The target was a PqqD family protein from Bacteroidaceae.

Target sequence: MKIKENLLERKIGERYFLNSSDNGSCVYIMNETTHKIYSLIKDGKDIPEIIDQLFDEFDVDKIELEADVNACIKDMINAGVIIQ

Starting minibinder sequence: SFFSFKKFEMPKRDIAIIVEFFAALDELEASGDGKASDYEKLLKRFKKKVEEDASPELLKKVKKVLKENEDNDDPEEVLDAILEAVLESIEKNQ

Computed backbone of the complex, before any changes:
Amino acid sequence: MKIKENLLERKIGERYFLNSSDNGSCVYIMNETTHKIYSLIKDGKDIPEIIDQLFDEFDVDKIELEADVNACIKDMINAGVIIQ
Amino acid sequence: SFFSFKKFEMPKRDIAIIVEFFAALDELEASGDGKASDYEKLLKRFKKKVEEDASPELLKKVKKVLKENEDNDDPEEVLDAILEAVLESIEKNQ
Repeated sequence: MKIKENLLERKIGERYFLNSSDNGSCVYIMNETTHKIYSLIKDGKDIPEIIDQLFDEFDVDKIELEADVNACIKDMINAGVIIQ
Repeated sequence: SFFSFKKFEMPKRDIAIIVEFFAALDELEASGDGKASDYEKLLKRFKKKVEEDASPELLKKVKKVLKENEDNDDPEEVLDAILEAVLESIEKNQ
């Protein structure tokens, strides 16, 4: 999986605005933790690597983290932000 | 929630204005030599676009921020306030 090409991304405070030039009817807003998932995918990490890195960084339950990361990635796939 | 990824629908005319504005800000910041006068020019251009083409909701929000910042001589601070207000406008309209 990879990040779609030519996204406009802008950090505004603690949030990130995201828009694709080929979709002029909607925008996406993500928080900092979601942007870490986005960045790791952009760096070529797979889901197990993403979960391991976030588990090492945050004091959270790993089973809940796995569920939440997979749900977040599914949402980004459905939006067309993550492809393939 | 620990992760947040939310979709917001909004008028195409408003998205076009916002995207143009963010792209112009990115160009200024990437140059590394943006001056107050460059940010003033961008702010004037954005004001004109909003007055001409924005939806009533976006126009009202931007006008409110401009009035709240009418005594602020730092165009970069005024632009930052507009960015936050635009984000609030997007999130509240859903």

All structures and changes in binding described here were computed, and none was measured.

The complex between the target and the K6R/F8L variant was predicted to be less tight than the starting complex, and the changes were dropped. Both positions, in the binder's first strand, kept their backbone hydrogen bonds to target Ile29 and Val27. Leu8 added packing against Val27, but binder Met10 lost its hold on Ser25 and Val27, and binder Phe5 left Thr34. The smaller side chain may have unsettled the strand, although K6R could also have contributed.

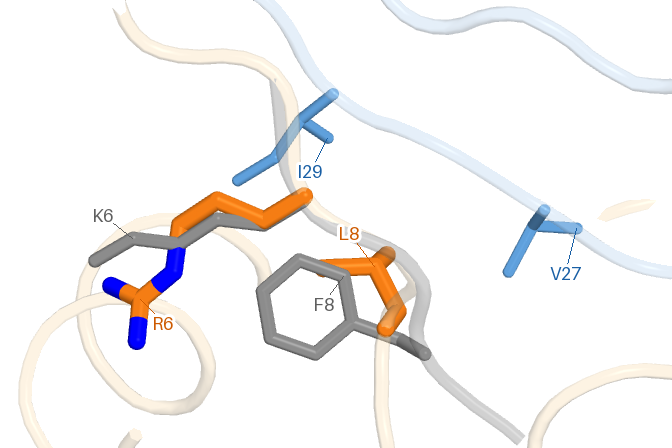
F8L and K6R beside target Val27 and Ile29, with old side chains in gray, new ones in orange and target residues in blue. Here and below, any dashes link polar atoms that lie close in one sampled model; the text follows the consensus of the predictions, so the two can differ.

The predicted effect of E9W with E91D was strongly unfavorable for binding, and neither was kept. On the strand, Trp9 packed against target Ser25 and Cys26, which glutamate had only grazed. In the fourth helix, Asp91 retained the salt bridge to target Arg15 but no longer reached Ile29. Binder Lys12, Ile15 and Phe22 also lost contacts while others formed, suggesting a rearrangement that could not be assigned to either change.

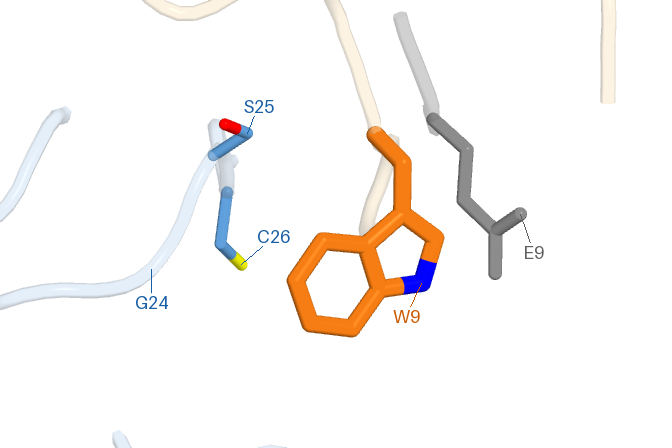
E9W near target Gly24, Ser25 and Cys26.

For the A16K variant, the interface was predicted to bind better, and this became the parent sequence. Position 16, in the first helix, had no steady contact with the target as alanine or lysine. The only new contact was between binder Val19 and target Phe17, so any benefit was presumably indirect.

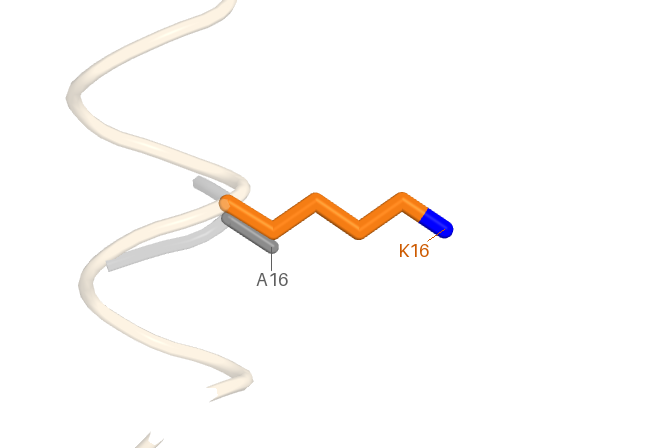
A16K, with no target residue near enough to be drawn.

The E9P variant was expected to bind about as tightly as the parent sequence and was not adopted. Like glutamate, proline only brushed target Ser25 and Cys26, suggesting that the negative charge here contributed little.

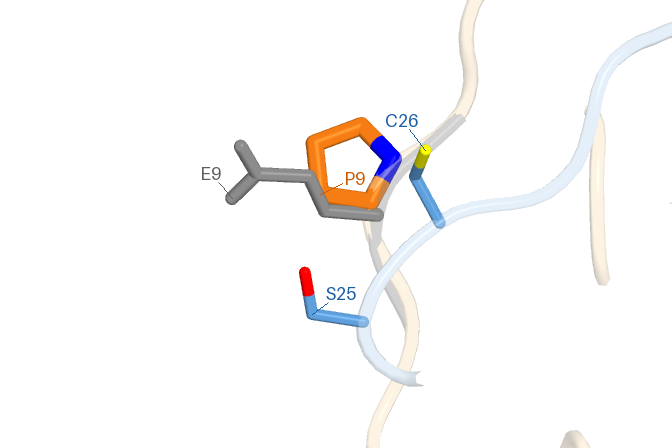
E9P beside target Ser25 and Cys26.

Combining F5Y with E91M had an unfavorable predicted effect, and the pair was discarded. Binder Phe5 had occupied a largely nonpolar site formed by target Tyr28, Thr34, Asp75, Met76, Ala79 and Val81, and tyrosine kept all of these except Val81. Met91 packed against target Arg15 but gave up the salt bridge and the Ile29 contact, and binder Glu84 also lost its salt bridge to Arg15. Either site could have been responsible.

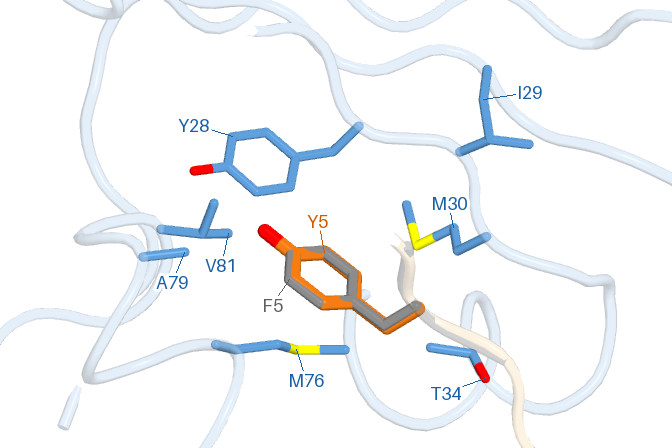
F5Y among target Tyr28, Thr34, Met76, Ala79 and Val81.

With A23K and D26N, the modelled interface bound better, and both changes joined A16K in the parent sequence. In the first helix, Lys23 packed against target Leu8, which alanine had scarcely reached, while binder Phe22 lost that contact. Asn26 exchanged a salt bridge with target Arg10 for hydrogen bonds to Arg10 and the backbone of Glu9. Lysine's long aliphatic stem and an amide able to both donate and accept hydrogen bonds plausibly suited this surface, but their contributions were not separated.

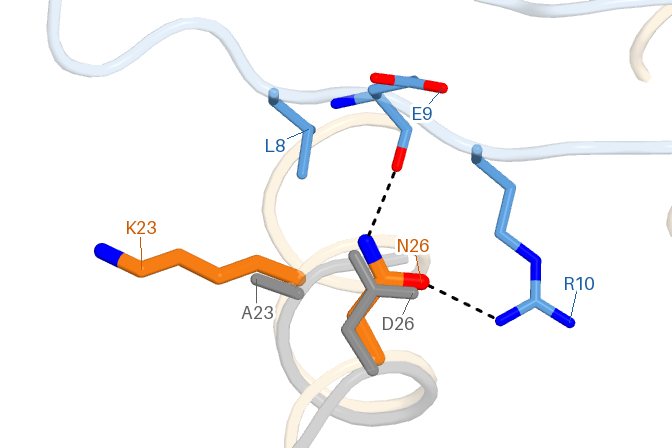
D26N and A23K beside target Leu8, Glu9 and Arg10.

The F5K/E84Y variant was predicted to bind far less tightly than the parent sequence and was rejected. It could not be placed reliably on the target, so its contacts were unknown. A charge had replaced the ring that filled the site around target Met76 and Val81, and the acid that paired with target Arg15 was gone. Burying lysine would probably be costly, though this pair did not isolate that effect.

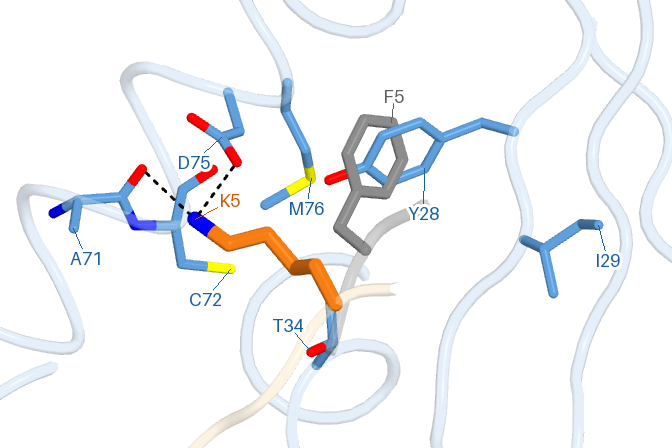
F5K in an uncertain pose near target Tyr28, Thr34, Asp75 and Met76.

The computed effect of F8I alone was strongly unfavorable, leaving the parent sequence unchanged. Ile8 kept the backbone hydrogen bond to target Val27 and packed against both Val27 and Ile29. As in the leucine variant, however, binder Met10 lost Ser25 and Val27, and Phe5 lost Thr34. New contacts with target Arg10 and Arg15 did not compensate. The aromatic ring seemed to be needed to position the surrounding strand.

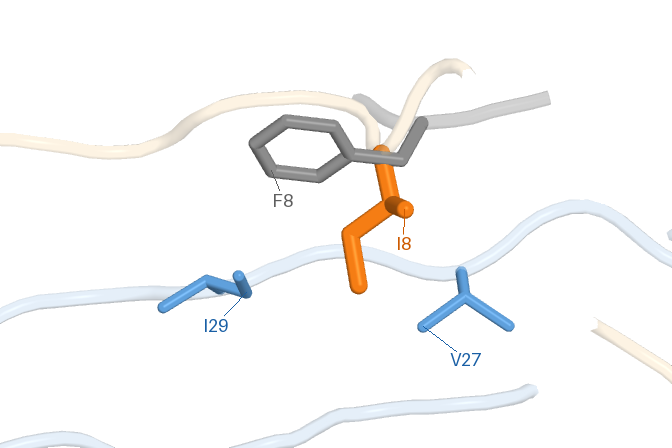
F8I against target Val27 and Ile29.

For the I15V/G34A variant, the interface was predicted to bind much as before, and neither change was retained. In the first helix, Val15 still packed against target Ser25 and Val27 and traded Cys26 for Gly24, so a smaller branched residue appeared adequate. Binder position 34, in a loop, made no lasting target contact before or after.

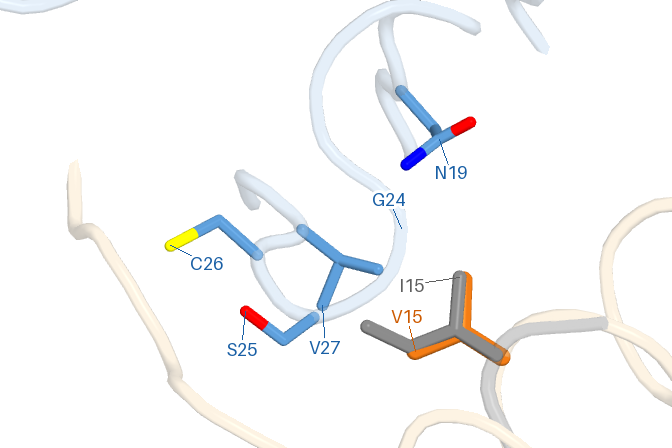
I15V near target Gly24, Ser25, Cys26 and Val27.

The complex with the K6H/F8I variant was predicted to be much less tight than that of the parent sequence, and the variant was set aside. His6 preserved the backbone hydrogen bond to target Ile29, and Ile8 touched Phe17 as well as Val27 and Ile29. Binder Met10 and Phe5 lost the same contacts as with F8I alone, which was probably sufficient to explain the result.

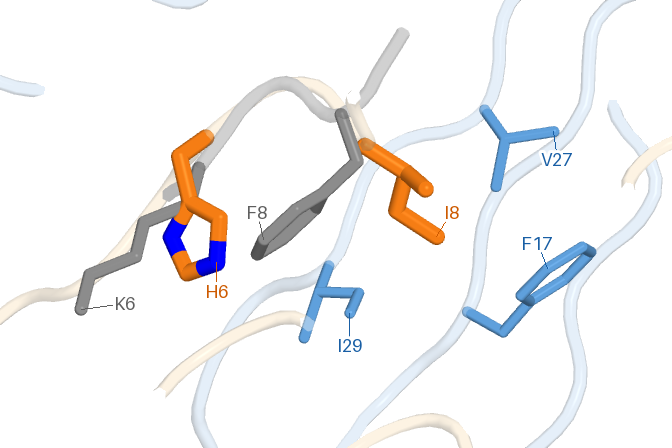
F8I and K6H near target Phe17, Val27 and Ile29.

The pairing of E9N with L87E was computed to be unfavorable for binding and was not kept. Asn9 remained at the margin of target Ser25 and Cys26. In the fourth helix, Leu87 had packed against target Ile12, Arg15 and Ile29; glutamate gained a salt bridge to Arg15 but lost Ile29. Binder Leu83 and Glu91 also lost their contacts with Ile12 and Ile29, respectively. The salt bridge apparently did not repay the lost hydrophobic packing, although E9N was not tested separately.

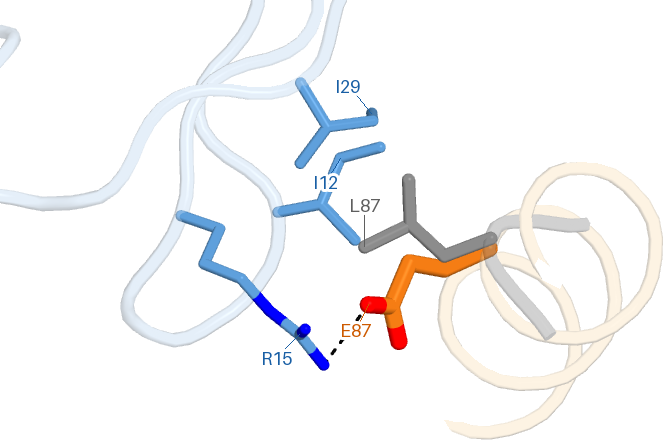
L87E among target Ile12, Arg15 and Ile29.

With F5Y alone, the interface was predicted to bind worse, so phenylalanine stayed. Tyr5 again lost target Val81, and binder Phe3 lost Cys72. The added hydroxyl probably fitted poorly in this nonpolar site, and it could have accounted for the earlier F5Y/E91M result.

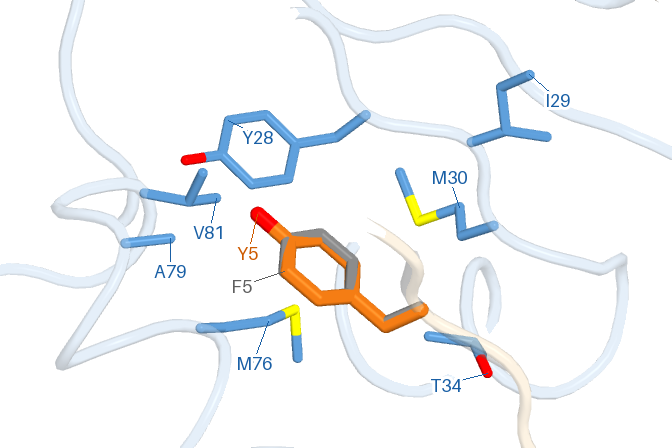
F5Y near target Tyr28, Thr34, Met76, Ala79 and Val81.

The L83V/E91K variant was modelled as binding about as tightly as the parent sequence and was not carried forward. In the fourth helix, Val83 packed against target Ile12 just as leucine had. Lys91 lost the Ile29 contact and replaced the salt bridge with a like charge near target Arg15. That this was tolerated suggested that the salt bridge was dispensable, perhaps because a flexible lysine can turn its charge toward solvent.

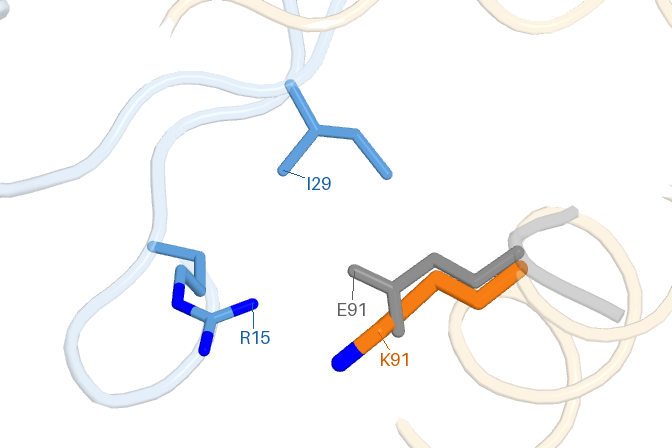
E91K near target Arg15 and Ile29.

The predicted effect of F22I was roughly neutral, and the parent sequence stood. In the first helix, Ile22 kept target Arg10 and Phe17 and exchanged Ile12 for Leu8. Binder Ile90 lost Phe17 and Val27, while Leu87 gained Phe17 and binder Asp80 formed a salt bridge with Arg10. This surface seemed able to repack around a nonaromatic hydrophobic residue.

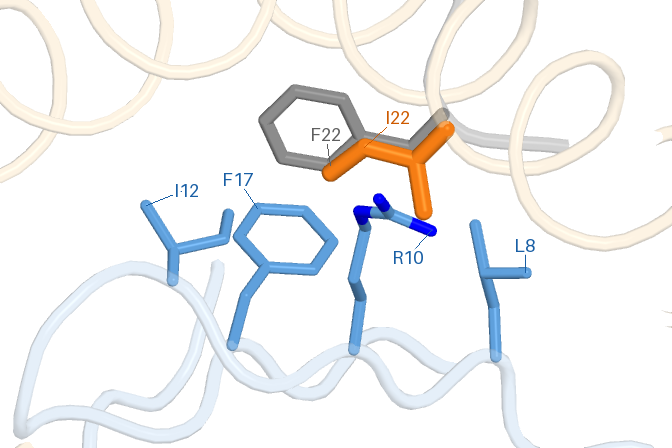
F22I among target Leu8, Arg10, Ile12 and Phe17.

For the F2Y/K23R variant, the computed interface bound essentially no differently, and the changes were not adopted. In the N-terminal loop, Tyr2 kept the backbone hydrogen bonds to target Asn31 and Thr33, but packed against Val60 instead of Thr33 and Phe58. Arg23 made only slight contact with target Leu8, hinting that close packing there was not essential.

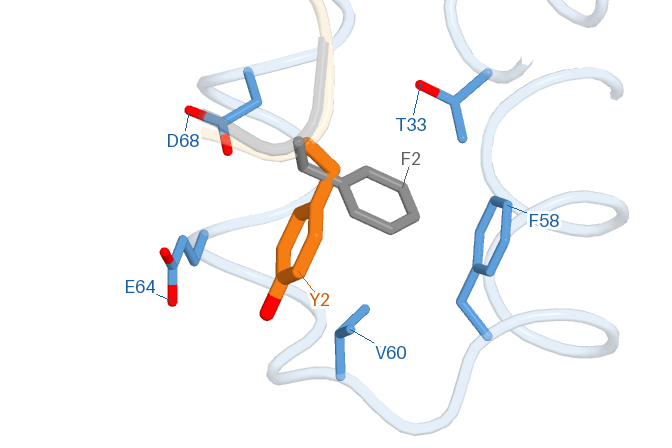
F2Y near target Thr33, Phe58 and Val60.

The F8N/L25F variant was predicted to form a far weaker complex than the parent sequence and was discarded. In the first helix, Phe25 packed against target Arg10 as leucine had. Asn8 kept its backbone hydrogen bond and touched target Val27 but lost Ile29. Binder Met10 again came away from Ser25 and Val27, as in every variant lacking Phe8, and Lys12 left Gly24. This pattern pointed to F8N, without excluding a cost from L25F.

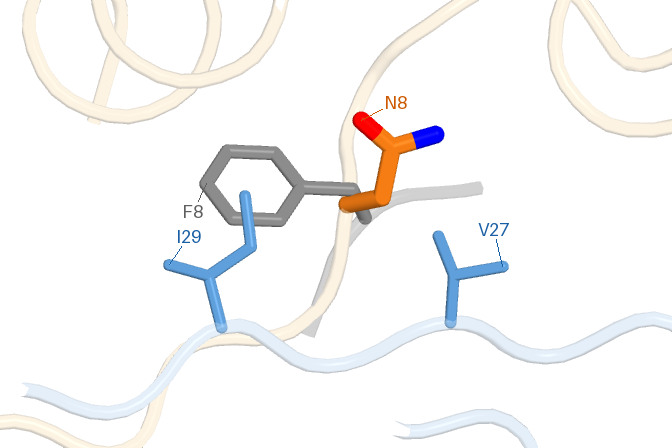
F8N beside target Val27 and Ile29.

The best design carried A16K, A23K and D26N. It had a confidently modelled interface and was predicted to bind far better than the starting design.

Final sequence: SFFSFKKFEMPKRDIKIIVEFFKALNELEASGDGKASDYEKLLKRFKKKVEEDASPELLKKVKKVLKENEDNDDPEEVLDAILEAVLESIEKNQ

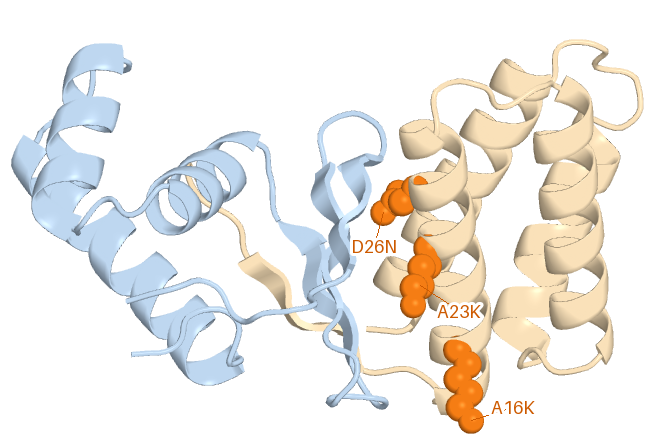
The final complex, with the target in pale blue, the binder in pale orange and the side chains that differ from the start as orange spheres.

Overall, the predictions favored a binder whose residues 4 to 10 paired backbone to backbone with target Asn31, Ile29, Val27 and Ser25. Phenylalanine was preferred at position 5, in the site around target Met76 and Val81, and at position 8, where it appeared to keep Met10 in place. Binder Phe3 packed extensively among the target's helices, though it was never varied.

On the helices, the predictions favored hydrophobic side chains at positions 15, 22, 83 and 87, with smaller ones tolerated at the first three. They also favored lysine at 16 and the combination of Lys23 and Asn26 beside target Leu8, Glu9 and Arg10. Salt bridges from positions 26 and 91 appeared dispensable. The changes to avoid were a hydroxyl or, probably, a charge at position 5, loss of the ring at position 8 and, less certainly, a charge at position 87 or the combination of Trp9 with Asp91.